# A nanobody against a STAS domain, mutation by mutation

The starting design was a nanobody that met its target, a STAS domain-containing protein from Gammaproteobacteria, with CDR2, CDR3 and part of its framework.

Target sequence: MSISSDLNNNALVIHIEEEFNFHCQAEFRQAYEEKIQSDTSGITIDFLRTRYIDSASLGMMLILREYVGKHCQAQENRIELVNCTRDVIEILRVTNFEKLFLLK

Starting nanobody: QVQLVESGGGLVQAGGSLRLSCAASGYTDSILLIGWYRQAPGKERELVAGIDIFNGTIYYADSVKGRFTISRDNAKNTVYLQMNSLKPEDTAVYYCAAINIGGPAKLYWGQGTQVTVSS

Here is the predicted structure of the unmutated complex.
């Protein structure tokens, strides 16, 4: 299982796999590290294939937000979460992540 | 405000053991302890052991499996890390982490406790 990212017109999209969990931390960090710059135009986490997230992955998302705040502050409050299943959305809502991330 | 306080670090020879503690104090009703990270000089923090806040599943980084054991005492809002068979590669500042979920989500870190393993 592999997390990937692509950069198109300075917009970064990170593609999560079926399980976003503890085992993903190195791949998730590599997907954004050194790819977010002051002129980054958008940051999106794509949960299209994701069926479950755990508490470690919630921590990883907050670490990403902190990284974005340091390297591209304009995007800190504009990180988009897309294609979430109902189960993933429920976790994000009960943990108040929708107050920090844009659920689309 | 919430404070996380780590303790139990120190200098130990290779093959030795240490037990780390992380206690949460202050307003704790919405604070969920995640586990332990470490940061060696010149490296990023890495999650070494954790307890999933939703279902209690315990996880370890491959580098510490079989040597480290995480546990928690919910009555004291405290998480422990028993570290056995320590190696020089385990030398790092160890941090505990928690998520506040009662308002906007926030990741809390302790001040860190130094673990130094001499050969």
């Amino acid at each position: 299982m592999s997390i990937s990212s692509d950069l198109n017109n300075n917009a970064l999209v990170i593609h999560i796999e079926e399980e976003f969990n503890f085992h993903c931390q190195a791949e998730f960090r590599q997907a954004y590290e050194e790819k977010i710059q002051s002129d980054t135009s958008g940051i999106t986490i794509d949960f299209l294939r994701t069926r479950y997230i755990d508490s470690a992955s919630l921590g990883m998302m907050l670490i990403l937000r902190e990284y974005v705040g340091k390297h591209c502050q304009a995007q800190e409050n504009r990180i988009e979460l897309v294609n979430c299943t109902r189960d993933v959305i429920e976790i994000l809502r009960v943990t108040n992540f929708e107050k920090l991330f844009l659920l689309k | 405000q919430v404070q996380l306080v780590e303790s139990g670090g120190g200098l130990v020879q290779a093959g030795g053991s240490l037990r780390l503690s992380c206690a949460a104090s202050g307003y704790t009703d919405s604070i969920l302890l995640i586990g332990w990270y470490r940061q060696a000089p010149g490296k990023e923090r890495e999650l070494v052991a954790g307890i999933d806040i939703f279902n209690g599943t315990i996880y370890y980084a491959d580098s510490v499996k079989g040597r480290f054991t995480i546990s928690r005492d919910n009555a004291k809002n405290t998480v422990y890390l028993q570290m056995n068979s320590l190696k020089p590669e385990d030398t790092a500042v160890y941090y505990c982490a928690a998520i506040n979920i009662g308002g906007p989500a926030k990741l809390y870190w302790g001040q860190g406790t130094q673990v130094t393993v001499s050969s």

No binder here was made or tested; all structures and outcomes were computed. Numbering runs sequentially along each chain, without an antibody scheme.

In CDR2, the binder's D52 and I53 hydrogen-bonded to target S55, F54 lay among target residues including L58, I91 and T95, and Y59 leaned on target F22. CDR3 reached across the target's L62, I63 and the stretch from T95 to K99. From the framework, E44 formed a salt bridge with target R29, while L47 met target F22 and W109 met target I63.

Each round mutated the best design so far, the incumbent, and was judged against it.

## CDR2 and CDR3 on the target's helices

Once I51M, I53P, G102R and L107R were introduced in round 1, the nanobody became a much weaker predicted binder. The variant could not be placed reliably, so blame is uncertain. Proline may have distorted the backbone that bonded to target S55, and arginine put a charge where L107 had covered the target's hydrophobic L62 and I63.

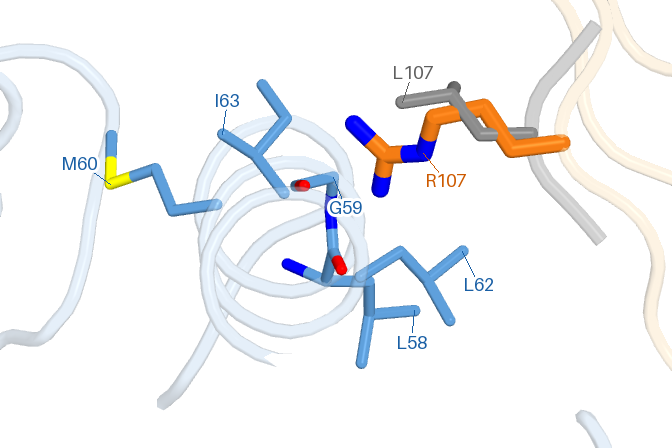
L107R, overlaid on the earlier pose near target L58, G59, M60, L62 and I63, with the old side chain gray, the new one orange and target residues blue. In every panel, a dashed line is a polar contact in that particular model; a bond that most other predictions lack is treated as absent in the text.

Round 2 brought I101V, which hurt predicted binding. The binder's I101 had rested on target T95 and made a backbone hydrogen bond to target N96. Valine is only one carbon smaller, and with no trustworthy pose, the contacts could not explain the loss.

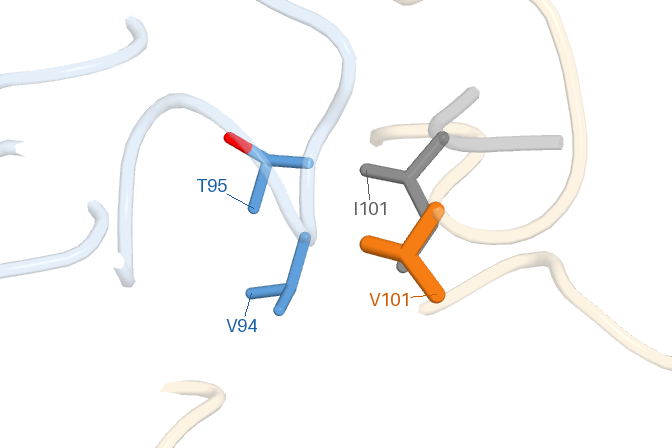
I101V beside target V94 and T95.

In round 3's A105L variant, modelled recognition of the target was poorer than the incumbent's. Alanine had sat against target L62 and F97. The new pose was uncertain, but leucine's long, forked side chain may have fitted that space badly.

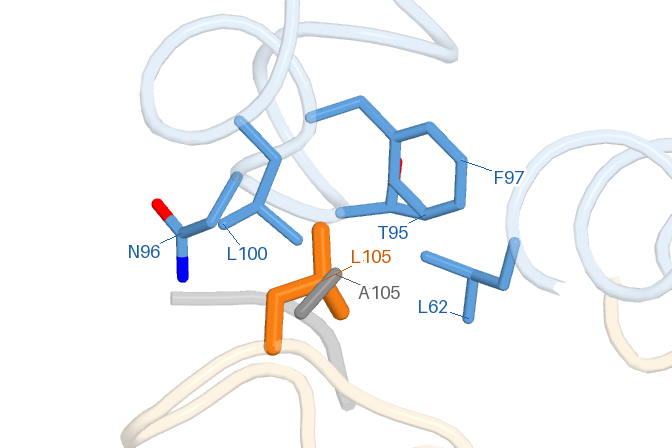
A105L with target L62, T95, N96, F97 and L100.

Round 4's mutation, I101Q, was classed as reducing predicted affinity. No dependable pose emerged. A flexible, polar glutamine was plausibly a poor substitute for a branched hydrocarbon against target T95.

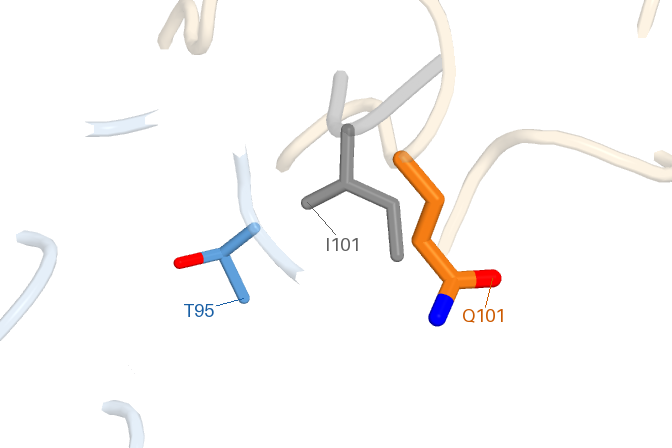
I101Q next to target T95.

The Y59L variant of round 5 lost predicted affinity. Tyrosine had offered target F22 an aromatic partner, and leucine has neither its ring nor its hydroxyl. Either might have mattered, since this complex also remained unresolved.

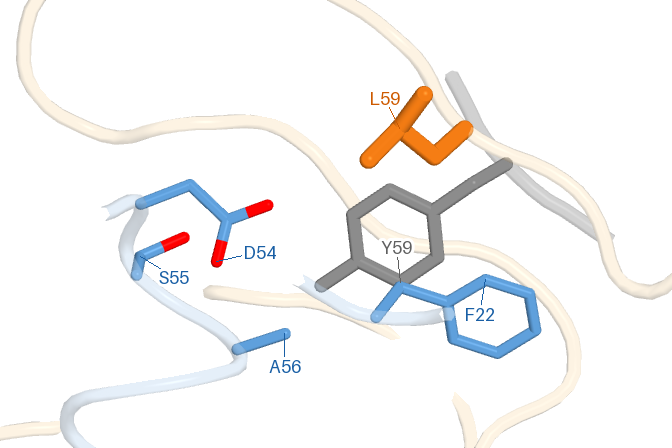
Y59L with target F22, D54, S55 and A56.

## CDR1 and its neighbors around target S55 and T95

Set against the incumbent, round 6's L32I variant was predicted to be a far stronger binder, and it took over. L32 had made no lasting contact, and isoleucine only grazed target S55, L58 and T95.

More happened nearby. The binder's L33 settled against target S55, while Y59 reached target D54 and hydrogen-bonded to S55. The binder's I53 let go of S55, and its D52 no longer sat close to the like-charged target D54. Isoleucine branches nearer the backbone than leucine, so it may have reseated the loops.

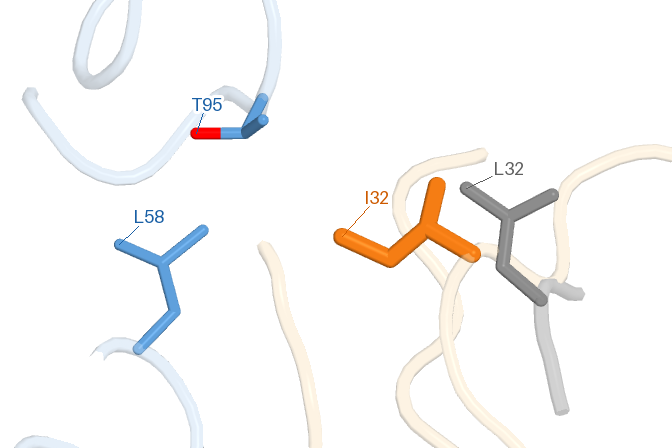
L32I near target L58 and T95.

With A105P added in round 7, the nanobody became a tighter predicted binder and the new incumbent. Alanine had by then touched only target F97, whereas proline met N96, F97 and L100. The binder's I99 also shifted from target L58 to G59. Proline's compact ring probably supplied surface without leucine's reach, and may have stiffened CDR3.

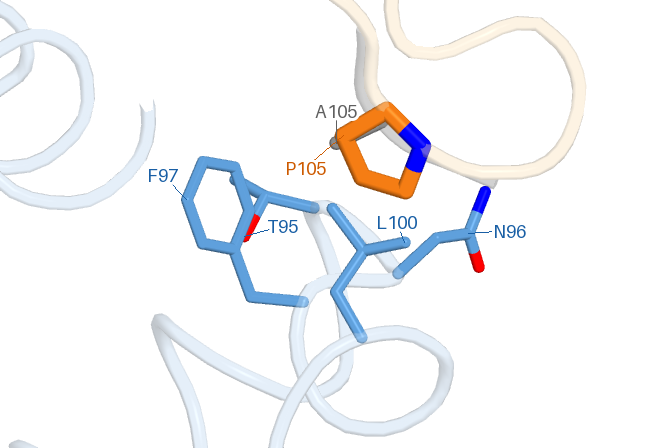
A105P with target T95, N96, F97 and L100.

Round 8 returned to I101V, which left predicted binding essentially unchanged and was not kept. Valine preserved both the contact with target T95 and the backbone bond to N96. The same mutation had hurt in round 2, so the intervening changes apparently made the interface more forgiving.

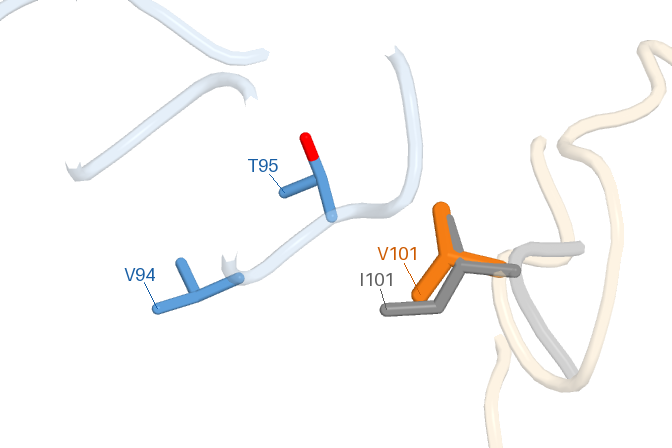
I101V alongside target V94 and T95.

In round 9's variant, carrying D52E, Y59T, G103R and P104D, predicted recognition was far poorer. The binder's E52 lost aspartate's hydrogen bond to target S55 and brought negative charge close to target D54. T59 retained target F22 but gave up D54, A56 and the bond to S55.

In CDR3, D104 found no steady partner, although R103 and G102 made new backbone bonds to target K99 and N96, respectively. The CDR2 losses looked the likelier cause, but no mutation was isolated.

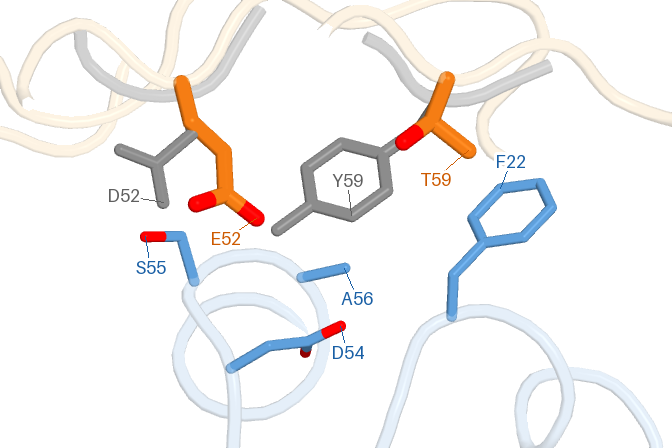
Y59T and D52E with target F22, D54, S55 and A56.

Round 10 combined I32T, D52M, Y59Q and I101V, and was classed as sharply reducing predicted affinity. There was no reliable pose to inspect. I101V alone had been harmless on this incumbent, which cast suspicion on the others: position 32 turned polar, and the binder lost the aspartate and tyrosine that had bonded to target S55.

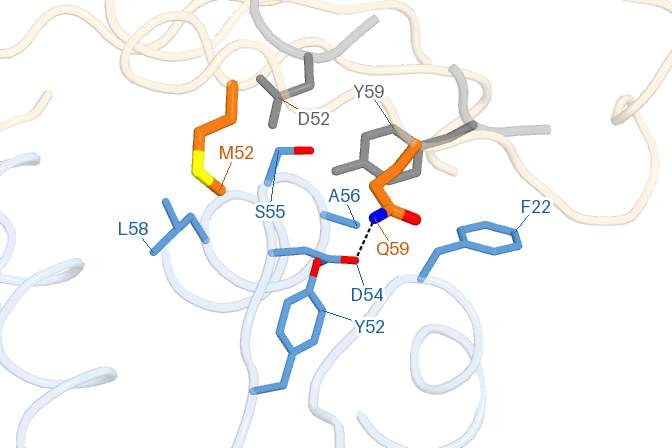
Y59Q and D52M with target F22, Y52, D54, S55, A56 and L58.

Round 11's I32Q variant lost predicted affinity. Glutamine gave up isoleucine's light touch on target L58 and T95, and much of round 6's rearrangement reversed. The binder's L33 and Y59 lost their hold on target S55, I53 bonded to it again, and D52 returned close to target D54. This supported the idea that position 32 worked by arranging its neighbors.

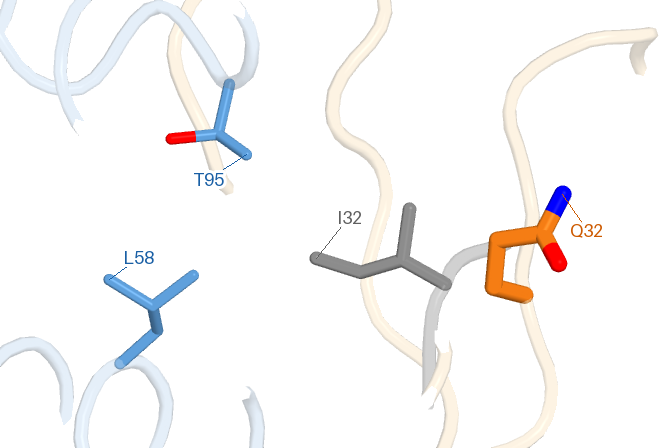
I32Q near target L58 and T95.

## The loop tips and target L62 to L100

Compared with the incumbent, round 12's variant with F54L, N55V, I101V and P104V was a stronger predicted binder, and all four mutations were carried forward. The binder's F54 had by then lost steady contact, and N55 had none either. Their replacements engaged, L54 with target T95 and V55 with target D54. V104 sat against target L100, which proline had only brushed, while V101 kept isoleucine's contacts.

Elsewhere, the binder's I32 gained a backbone bond to target S55, Y59 lost its bond there, and D52 again neared target D54. Better hydrophobic coverage plausibly outweighed those costs, though no single mutation could be credited.

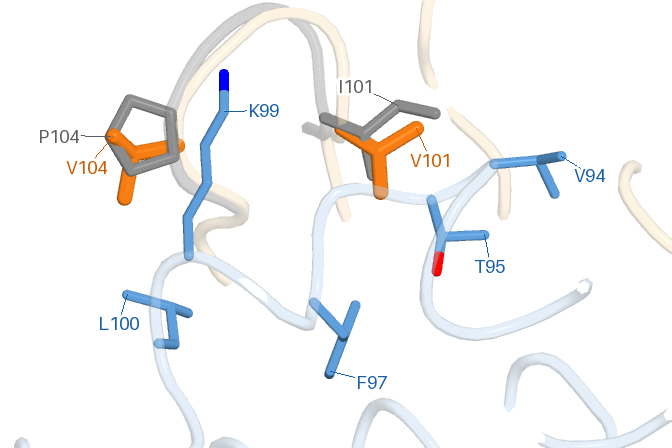
I101V and P104V with target V94, T95, F97, K99 and L100.

Once L33Y, I99V, V101L and P105S went in for round 13, the nanobody became a much weaker predicted binder. All four original residues had touched the target, and the variant found no convincing pose. Serine removed the proline ring from target F97 and L100, and tyrosine may have crowded target S55, but these effects could not be separated.

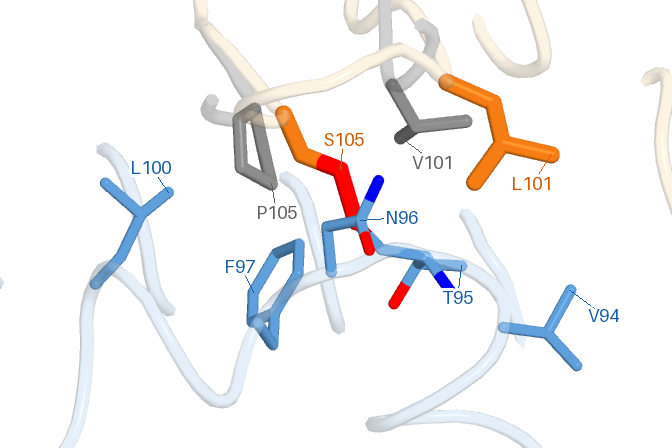
P105S and V101L with target V94, T95, N96, F97 and L100.

Round 14 brought K106T, which made little difference to predicted binding and was dropped. Lysine and threonine both merely skimmed target L62, suggesting that neither length nor charge mattered much here.

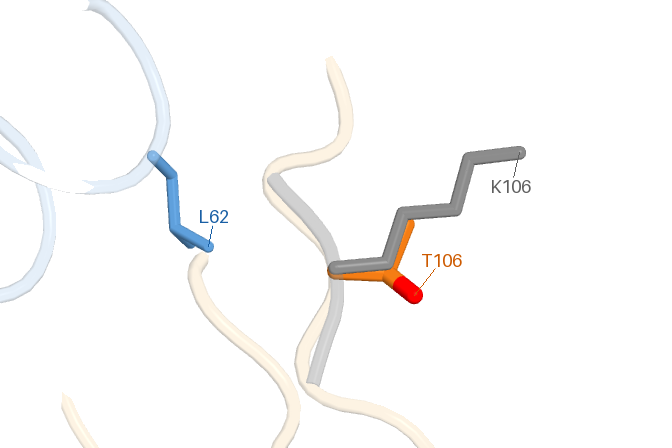
K106T beside target L62.

In round 15's I99L variant, modelled recognition roughly equalled the incumbent's, so isoleucine stayed. The side chain moved from target L62 to L58, apparently an even trade of hydrophobic partners along one helix.

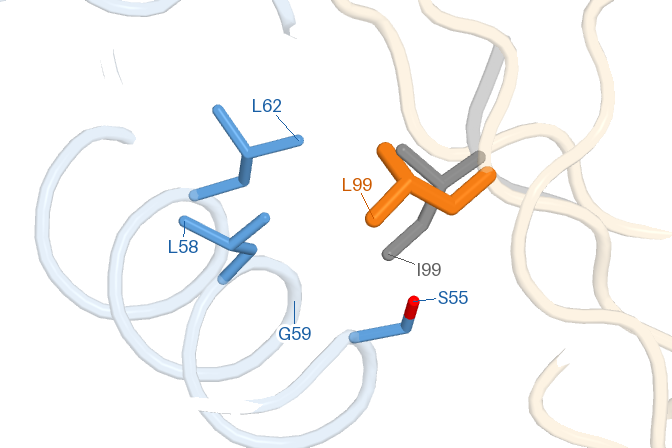
I99L with target S55, L58, G59 and L62.

Round 16's set of D29S, T57K, I99L and G103P was classed as neutral for predicted affinity and left behind. The binder's position 29 stayed clear of the target, K57 grazed target Y52, and L99 again chose target L58. The backbone bond at binder position 103 moved from target N96 to K99, and P105 picked up target L62. These looked like exchanges of comparable contacts.

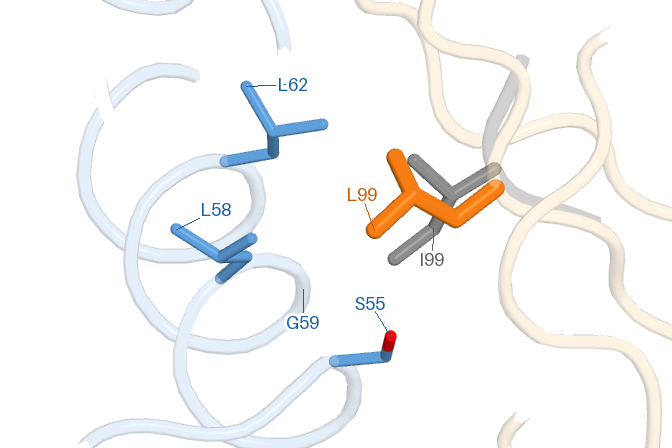
I99L near target S55, L58, G59 and L62.

The round 17 variant, with I32V, V55A, V104I and L107Y, lost predicted affinity. The binder's V32 and I104 kept their predecessors' contacts, and Y107 added target G59 to L62 and I63. However, A55 left target D54 and only brushed Y52, while the binder's Y59 lost target A56. Thinner CDR2 contact may have been responsible, though the mutations were not tried separately.

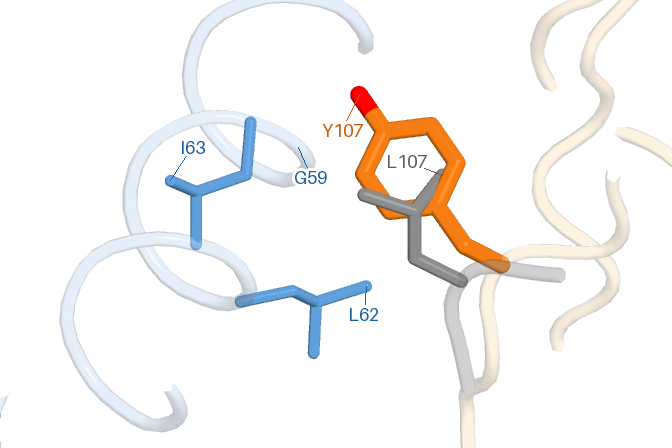
L107Y with target G59, L62 and I63.

## What this target wants

The best design overall came from round 12 and carried L32I, F54L, N55V, I101V, P104V and A105P. It had a confidently modelled interface and far better predicted binding than the start.

Final nanobody: QVQLVESGGGLVQAGGSLRLSCAASGYTDSIILIGWYRQAPGKERELVAGIDILVGTIYYADSVKGRFTISRDNAKNTVYLQMNSLKPEDTAVYYCAAINVGGVPKLYWGQGTQVTVSS

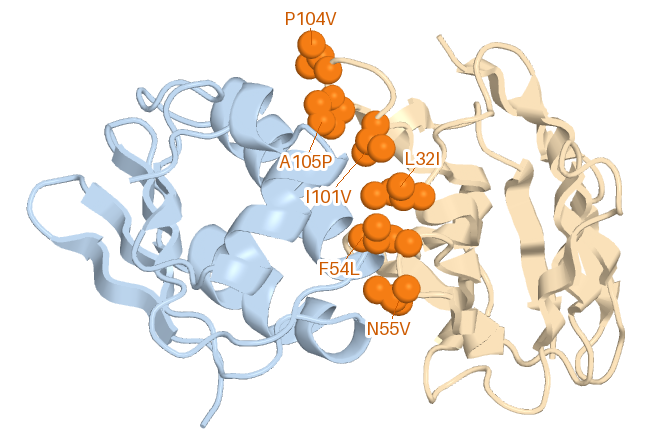
The final complex, with the target pale blue, the binder pale orange and side chains that differ from the start as orange spheres.

Around target D54 and S55, the predictions favor isoleucine at binder position 32 over leucine or glutamine. They also favor keeping the binder's D52 for hydrogen bonding, despite the nearby like charge, and its aromatic Y59 against target F22.

Along target T95 to L100, they favor compact hydrophobic residues: proline at binder position 105, valine or isoleucine at 101 and, with credit shared among several mutations, valine at 104 and leucine at 54. V55 belonged to that same group and covered target D54. The target's L58, L62 and I63 suit hydrophobic partners, with isoleucine or leucine at binder position 99 and leucine at 107. The framework's E44, L47 and W109 held their contacts but were never varied.

The predictions argue against leucine at binder positions 59 or 105 and glutamine at 32 or 101. More tentatively, since these changes came only in groups, they discourage replacing the binder's D52 or putting charges at 104 and 107, which face the target's hydrophobic surface.